# Fitting a nanobody to the loops and helices of PorC

The surface this nanobody covers on PorC, a pyruvate synthase subunit from Methanosarcina barkeri, centres on a glycine-rich loop and the helix that follows it. Around them lie an arginine-bearing loop and several hydrophobic side chains.

Target sequence: MKEIRIHGRGGQGSVTAAEMLSVAAFEDGKFSQAFPAFGVERRGAPVQAFTRINNNPIRLRSQVYTPDYVIVQDATLLETVDVASGVKDDGIIIVNTTENPESLKLNTKARVMTVDATKVAMDIIGVPIVNTVLLGAFAGATGEINVESIQHAIRARFSGKVGEKNANAIQKAYKLIRGEEA

Starting nanobody: DVQLVESGGGLVQPGGSLRLSCVASGFTVSSYQMGWVRQAPGKGLEWVSEINTKGSIYYADSVKGRFAISRDNAKNTLYLQMNRLKPEDTAVYYCARGESDYGDIEYAGQGTQVTVSS

This is the structural model for those sequences.
Amino acid sequence: MKEIRIHGRGGQGSVTAAEMLSVAAFEDGKFSQAFPAFGVERRGAPVQAFTRINNNPIRLRSQVYTPDYVIVQDATLLETVDVASGVKDDGIIIVNTTENPESLKLNTKARVMTVDATKVAMDIIGVPIVNTVLLGAFAGATGEINVESIQHAIRARFSGKVGEKNANAIQKAYKLIRGEEA
Amino acid sequence: DVQLVESGGGLVQPGGSLRLSCVASGFTVSSYQMGWVRQAPGKGLEWVSEINTKGSIYYADSVKGRFAISRDNAKNTLYLQMNRLKPEDTAVYYCARGESDYGDIEYAGQGTQVTVSS
Repeated sequence: MKEIRIHGRGGQGSVTAAEMLSVAAFEDGKFSQAFPAFGVERRGAPVQAFTRINNNPIRLRSQVYTPDYVIVQDATLLETVDVASGVKDDGIIIVNTTENPESLKLNTKARVMTVDATKVAMDIIGVPIVNTVLLGAFAGATGEINVESIQHAIRARFSGKVGEKNANAIQKAYKLIRGEEA
Repeated sequence: DVQLVESGGGLVQPGGSLRLSCVASGFTVSSYQMGWVRQAPGKGLEWVSEINTKGSIYYADSVKGRFAISRDNAKNTLYLQMNRLKPEDTAVYYCARGESDYGDIEYAGQGTQVTVSS
């Protein structure tokens, strides 16, 4: 069982990102679920969404308290939200920021990785909407989901040029976080 | 194709007003959660306002009481009336469509620049 927590602000696509991970995991032949956190303000406030991935059917309906992986869509959340809360010691935290991991000063033993997903979104998609881009970084950092399955799910969700641009941005973020892009 | 086209931005003095418009095509605005987000220079994306399919309206604290979101279903258009503008309201403003009850943005327009300067 692998559990992912996604931190964002209301309107930044945290639930959509969780859903797209679930769809991509299913295409990889895994069982998955995606859901929002209860009791979290969605109107520009901090919000959470979750994805579970397993080789067997998933019967859990509870919130994720001890994630293997965390995605932080908006680095301003680091000022008010403990994004590292409950993360496993061998886990990975991916933050959308221009800062390097050490400057974030997160209180965790988990590996902290960063990517400027906002720049990738602006350069390739033309708008600063980063939720899909960070899924590419997730695939690159963790290897849990095939990046091609994420791209396929995105093209199915967003038709035409929008889908193509998002798929390209996902690939860019995948390569960037792996150190495979100049 | 889903398309959102923002307009109505410009240069305005502090205390002034602007009305942003967003013309939608390829879908009906009343069938989706619609909203406004903005990006100030060197900053991340900030949620500003939204109107859901039931007509409920919400604002960020930084704009509450100064901004008013509305829609005209006959024109398939979303509006943002911005009053008592401040220099910190300077940003590119994007019209956005959410795909879920949670207000997640999946489509946005190209944006319109608002500059508040004396």

Every structure here, and every gain, loss or neutral effect, is a computational estimate rather than a measurement. Numbering runs sequentially along each chain and follows no antibody scheme.

Initially, the binder's framework residues Gln39, Leu45 and Tyr94 gather around target Pro128, while its Trp47 and Tyr58 lie against target Arg43. The third binding loop, CDR3, covers the central site. Each variant is built from and compared with the parent, the best design so far.

## CDR3 and the helix at target Thr16

The first edit, E106D, shortens a CDR3 glutamate that hydrogen-bonds to target Thr16, forms a salt bridge with target Arg157 and rests on target Phe158. It is predicted to be damaging. No reliable binding pose emerges, so the new contacts are unknown. Since the charge is unchanged, aspartate may place its carboxylate too far from the partners that compensate for it.

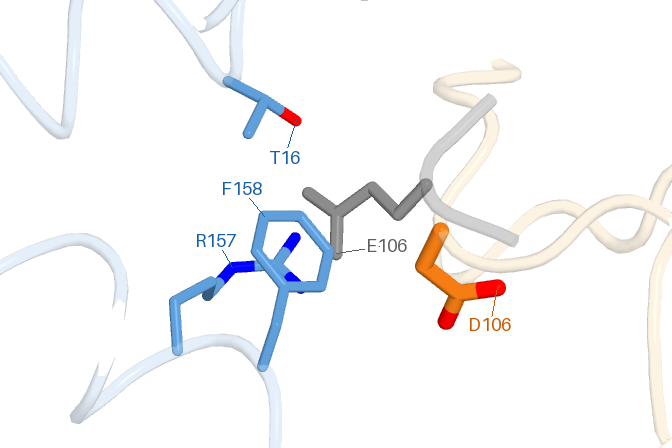
E106D beside target Thr16, Arg157 and Phe158, with the old side chain gray, the new one orange and target residues blue. These views use one predicted model apiece and draw its polar contacts as dashes; the text goes by what most predictions agree on, which may be fewer bonds.

The next variant combines E106D with S56K, at a CDR2 serine with no stable contact, and Y102F, which takes the hydroxyl off a ring touching target Val15 and Pro36. The modelled interface deteriorates, and the pose is again uncertain. E106D is harmful alone, so this says little about its companions.

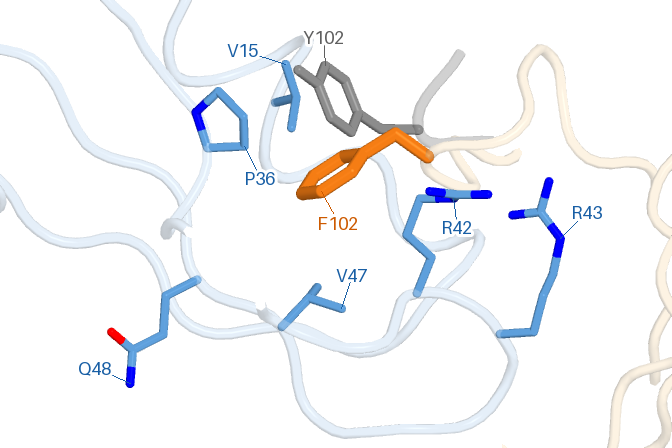
Y102F among target Val15, Pro36, Arg42 and Arg43.

D101K reverses a CDR3 charge that only grazes target Arg42, while E106I puts a branched hydrocarbon in place of the salt-bridging glutamate. The pair is predicted to be slightly advantageous and becomes the parent. Binder Ile106 lies against target Thr16 and Phe158, although binder Ile105 loses touch with target Ile129. Nonpolar packing can apparently replace the salt bridge, perhaps because it avoids the cost of stripping water from a charge.

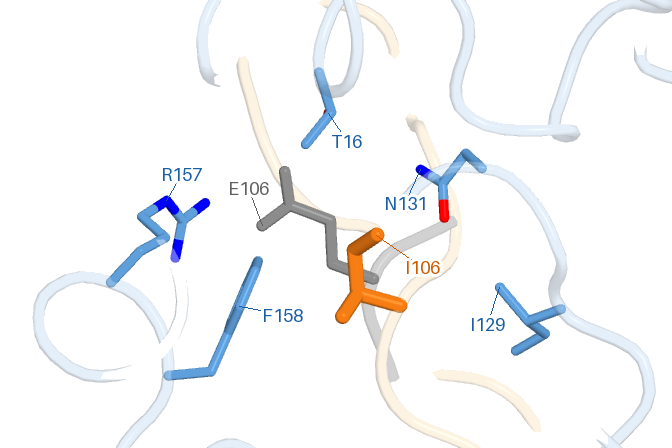
E106I with target Thr16, Ile129, Arg157 and Phe158.

Y102D and D104T alter the middle of CDR3. In this parent, the tyrosine touches target Val15, Pro36 and Arg42, with a backbone hydrogen bond to the last. The aspartate sits against target Gly13 and hydrogen-bonds to both backbone and side chain of target Thr16. The modelled interface deteriorates sharply, leaving no dependable pose. Losing the ring, the carboxylate or both could be responsible.

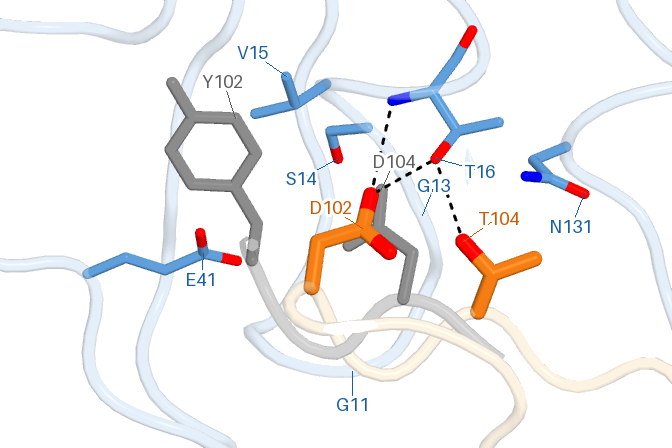
Y102D and D104T near target Gly13, Val15, Thr16 and Glu41.

Q33S shortens a CDR1 residue that brushes target Arg43, and S100D adds a charge to CDR3 where serine just reaches target Thr16 and Arg157. The variant is predicted to be tolerated, and the parent stays. Binder Asp100 gains a hydrogen bond to that threonine and a salt bridge to the latter arginine. Binder Asp104 and Ile105 also gain contacts, but binder Tyr102 leaves target Pro36, so gains and costs may cancel.

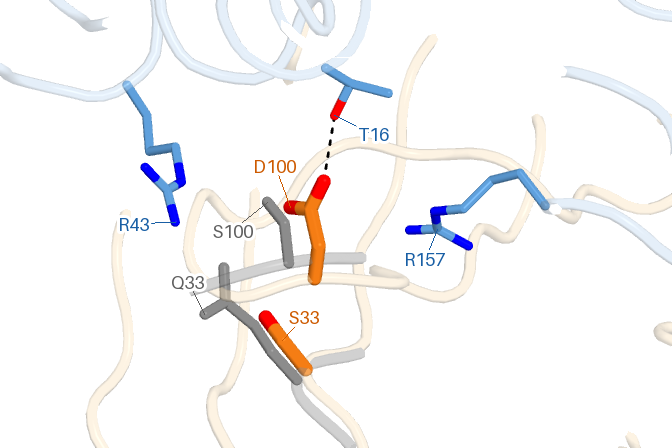
S100D and Q33S with target Thr16, Arg43 and Arg157.

D104L replaces the aspartate at target Gly13 and Thr16 with a nonpolar side chain of similar shape. This single edit is predicted to be damaging, and the binder cannot be placed with confidence. The first turn of a helix exposes backbone NH groups that suit a carboxylate, and leucine's inability to accept their hydrogen bonds is the likely problem.

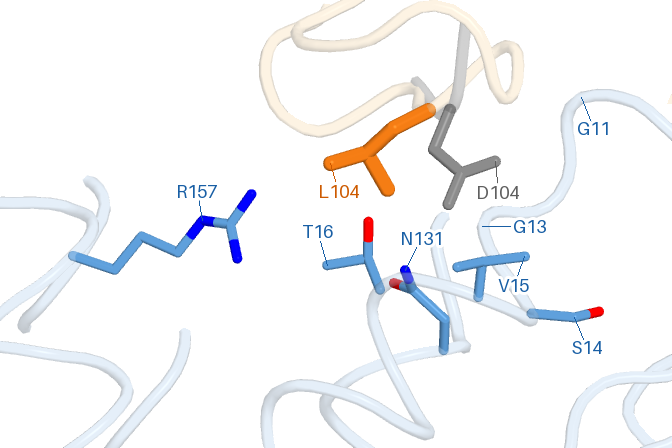
D104L beside target Gly13, Ser14, Val15 and Thr16.

E99D shortens a CDR3 glutamate in marginal contact with target Arg157, and Y102W enlarges the ring lying on target Val15, Pro36 and Arg42. Here the modelled interface deteriorates. Both edits preserve chemical class, which suggests that size or reach matters, but there is no trustworthy pose to show where.

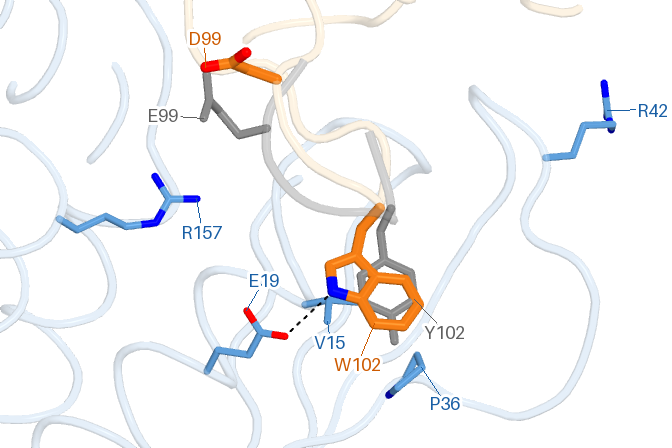
Y102W and E99D with target Val15, Glu19, Pro36 and Arg157.

Y102H puts a smaller, more polar ring at the same site. With it come G103D, at a glycine skimming target Gly11 and Arg42, and Y107V, at a tyrosine resting on target Val162. The combination is predicted to be severely damaging, and its pose is unresolved. Reduced aromatic packing is one plausible cause, and a charged side chain where the loop had none is another.

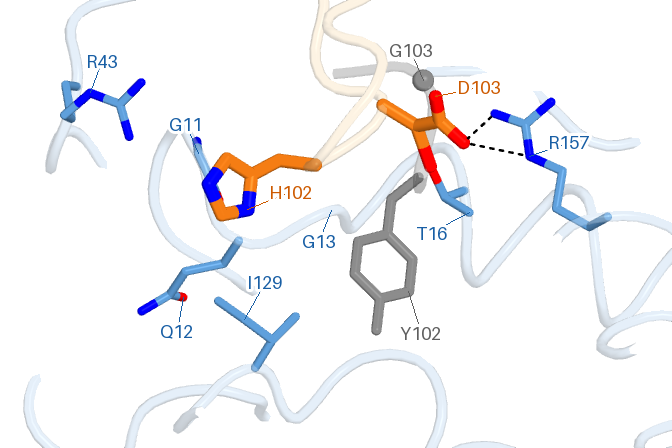
Y102H and G103D near target Gly11, Gln12 and Arg43, with the old binder superposed on the new pose.

## CDR1 and the backbone contact at target Gly11

V29I adds a methyl group to a CDR1 residue with no persistent target contact. The modelled interface is essentially unchanged, and the edit is not kept. Binder Ile29 also stays off the target, which probably explains the neutrality, although binder Gln33 now hydrogen-bonds to target Arg43 and binder Ile105 regains target Ile129.

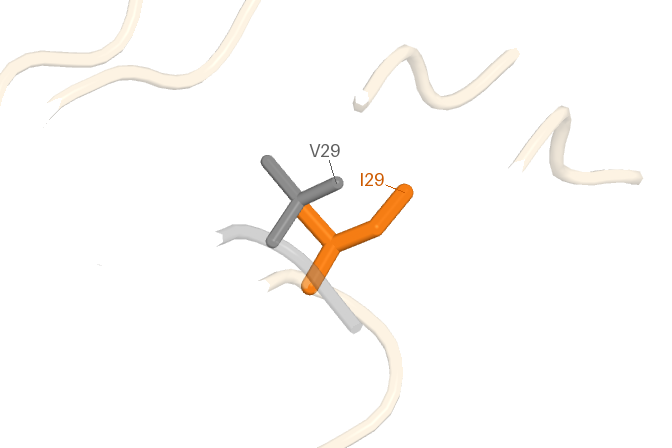
V29I, with no target residue near enough to draw.

Q33D and E99Q change residues that lightly touch target Arg43 and Arg157, respectively. They accompany I105N, at a CDR3 residue whose backbone hydrogen-bonds to the backbone of target Gly11. The modelled interface deteriorates greatly. No credible pose remains, and the effect of moving a charge cannot be separated from that of losing the isoleucine.

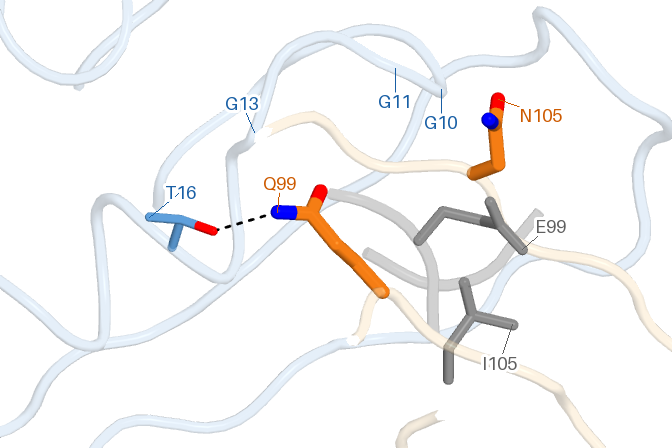
I105N and E99Q near target Gly10, Gly11, Gly13 and Thr16, with the old binder overlaid on the new pose.

On its own, I105Q places an amide side chain on the residue paired with target Gly11. It is predicted to be strongly damaging, with no settled pose. Glutamine could make the same backbone bond, so the side chain evidently matters. Isoleucine may hold the loop in shape through its branching, or contribute through the packing on target Ile129 seen in several models.

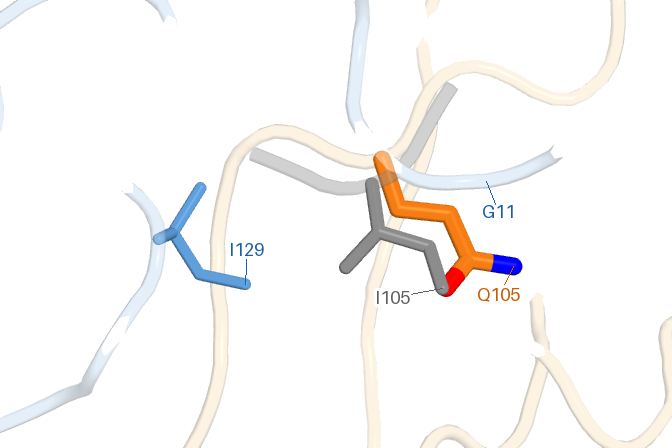
I105Q with target Gly11 and Ile129.

## CDR3 and the patch around target Phe158

I106F brings an aromatic ring to the position touching target Thr16 and Phe158. It is predicted to be tolerated, and the parent keeps isoleucine. The ring reaches target Thr132, Phe158, Val162 and Asn166, while contacts shift elsewhere and binder Leu45 leaves target Pro128. The patch seems to have room for a larger hydrophobe without rewarding it.

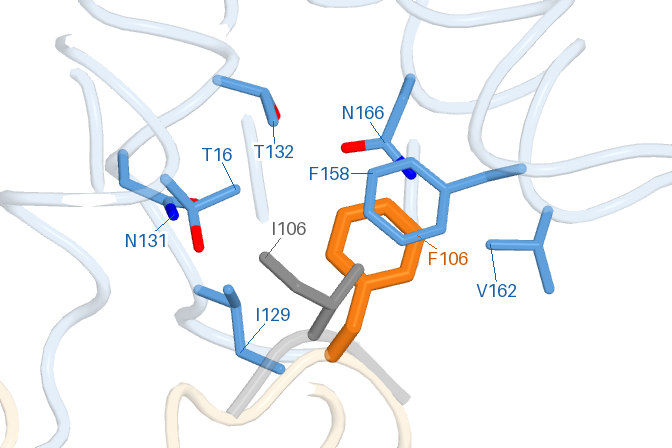
I106F among target Thr132, Phe158, Val162 and Asn166.

K101D restores the original aspartate where lysine has no lasting contact. The modelled interface holds level, and lysine stays in the parent. The aspartate finds no stable partner either, though binder Trp47 moves from target Arg43 to target Gly10 and Gly11. Charge here appears unimportant, which points to E106I as the likelier source of the earlier slight gain.

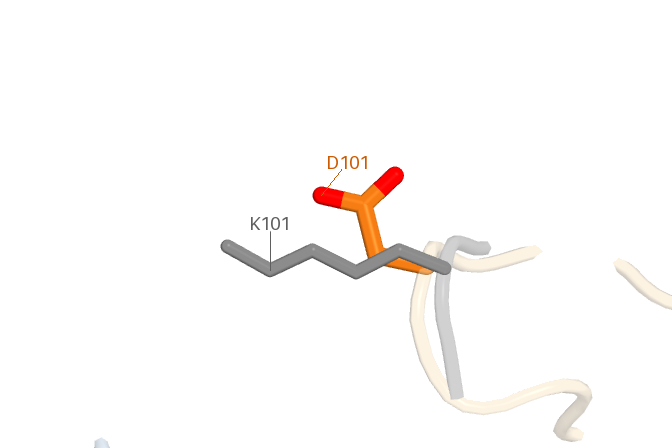
K101D, with no target residue within drawing range.

G103Q, I106K and Y107M together replace the glycine near target Gly11 and Arg42, the isoleucine on target Thr16 and Phe158, and the tyrosine on target Val162. The modelled interface deteriorates severely, and no contacts can be assigned reliably. Lysine may be poorly suited to a nonpolar patch beside target Arg157, but either other edit could also contribute.

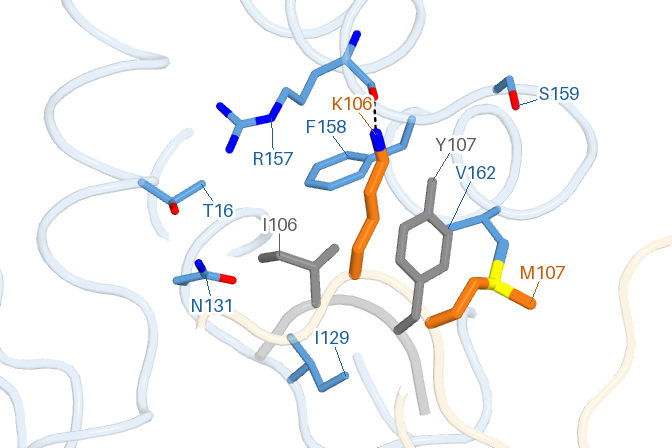
I106K and Y107M with target Thr16, Arg157, Phe158 and Val162.

## CDR2 and target Arg43

Q33S returns, trimming the glutamine that grazes target Arg43, now alongside N52R and T53S at CDR2 positions with no regular contact. The modelled interface improves slightly, and all three edits pass into the parent. Neither serine engages the target, and binder Arg52 sits close to target Arg43, where like charges should repel. The contacts do not explain this gain.

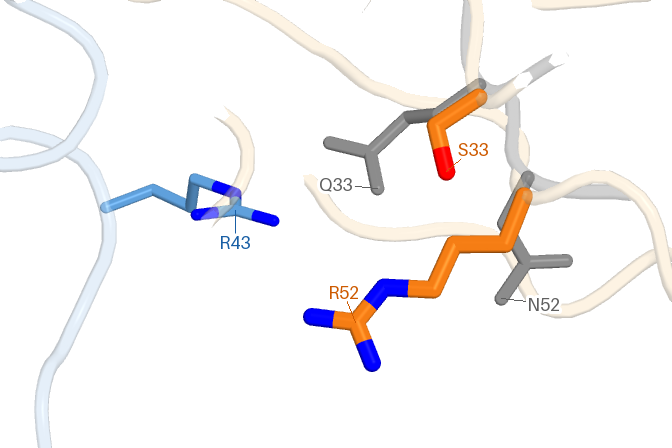
N52R and Q33S with target Arg43.

R52K exchanges that arginine near target Arg43 for lysine, while K54D reverses a CDR2 charge with no steady partner. The pair is predicted to be tolerated but is not carried forward. Neither new side chain holds a target contact. Target Arg43 gains backbone hydrogen bonds from binder Tyr58 and Tyr59 and loses its salt bridge to binder Glu50, possibly an even trade.

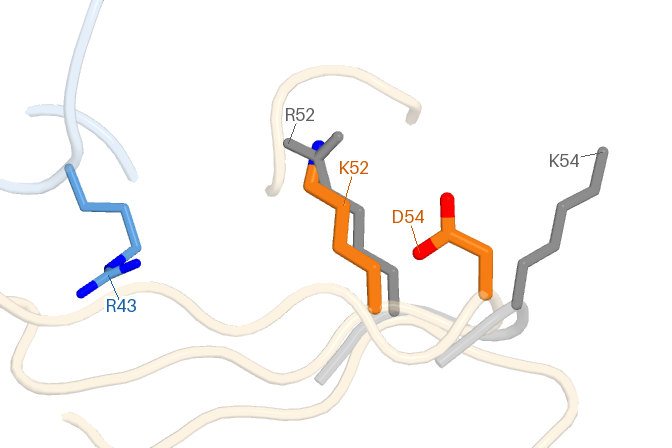
R52K and K54D with target Arg43.

## The surface around target Val15 and Thr16

Y102W now appears alone, replacing the tyrosine that lies on target Val15 and Pro36. It is predicted to be damaging and yields no well-defined pose. Aromatic character is apparently insufficient: the indole may be too bulky, or the tyrosine hydroxyl may matter. This edit could also account for the earlier result with E99D.

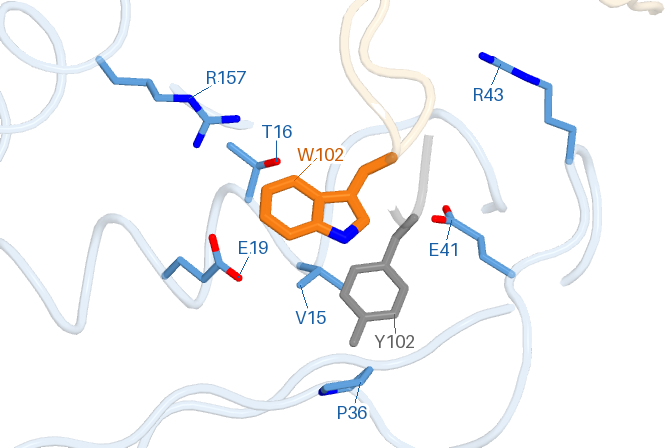
Y102W among target Val15, Pro36, Glu41 and Arg43.

S100N gives a longer, neutral amide to a CDR3 position that scarcely reaches target Thr16. The modelled interface improves greatly, making this variant the parent. Binder Asn100 hydrogen-bonds to that threonine, binder Tyr102 adds packing on target Val40, and binder Asp104 gains a hydrogen bond to the backbone of target Gly13.

Aspartate at this position also bonds to the threonine without any net benefit, so that bond cannot be the whole explanation. Asparagine may supply it without crowding another negative charge near binder Glu99 and Asp104. This is tentative, because the two edits are made in different parents.

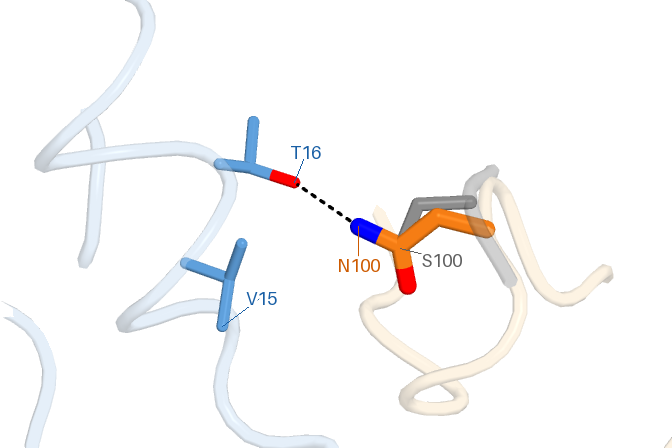
S100N beside target Val15 and Thr16.

E50Y, at the edge of CDR2, replaces a glutamate salt-bridged to target Arg43, and E99S replaces one now paired with target Arg157. G103W adds a large ring where glycine skims target Gly11 and Arg43. Together they are predicted to be highly damaging, with no convincing pose. Lost charge pairing and crowding within the loop are both reasonable, unseparated explanations.

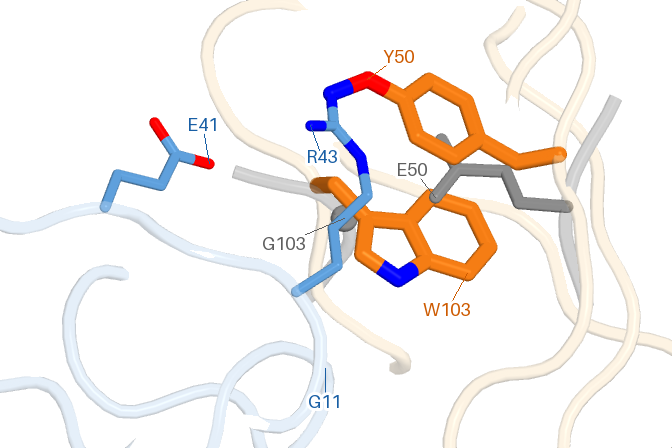
E50Y and G103W with target Gly11, Glu41 and Arg43.

## The whole interface

The best design is the S100N variant, which also carries Q33S, N52R, T53S, D101K and E106I. Its modelled interface is much improved over the start, although confidence in that interface is only moderate.

Final nanobody: DVQLVESGGGLVQPGGSLRLSCVASGFTVSSYSMGWVRQAPGKGLEWVSEIRSKGSIYYADSVKGRFAISRDNAKNTLYLQMNRLKPEDTAVYYCARGENKYGDIIYAGQGTQVTVSS

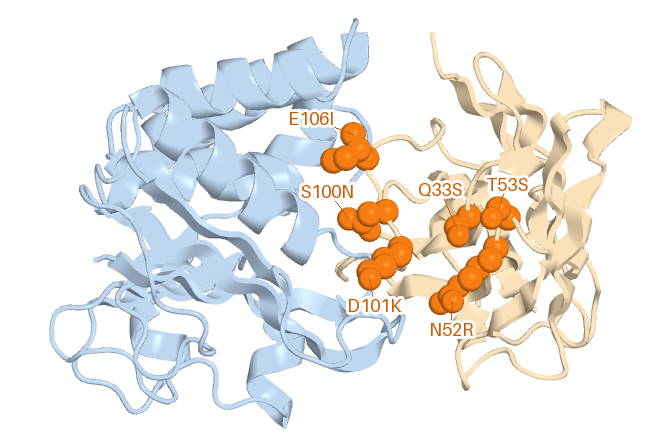
The final complex, with the target pale blue, the binder pale orange and side chains that differ from the start shown as orange spheres.

The predictions favor a CDR3 that offers hydrogen bonds to the start of the target's central helix. That means Asp104 on the binder against the backbone of target Gly13, Val15 and Thr16, with neutral Asn100 reaching the same threonine. Around this polar centre they favor binder Tyr102 on target Val15 and Pro36, binder Ile105 at target Gly11 and Ile129, and isoleucine or phenylalanine at binder position 106 against target Phe158.

The best model also retains the framework packing on target Pro128, binder Tyr107 on target Phe158 and Val162, the small binder Gly103, and salt bridges from binder Glu50 and Glu99 to target Arg43 and Arg157. None of these is tested alone, so keeping them is a precaution. Binder positions 29 and 101 look more permissive.

The predictions argue against leucine at binder position 104, a polar amide at 105, tryptophan at 102 and aspartate at 106. They favor keeping the shape of that core and adding an uncharged hydrogen-bonding group beside it.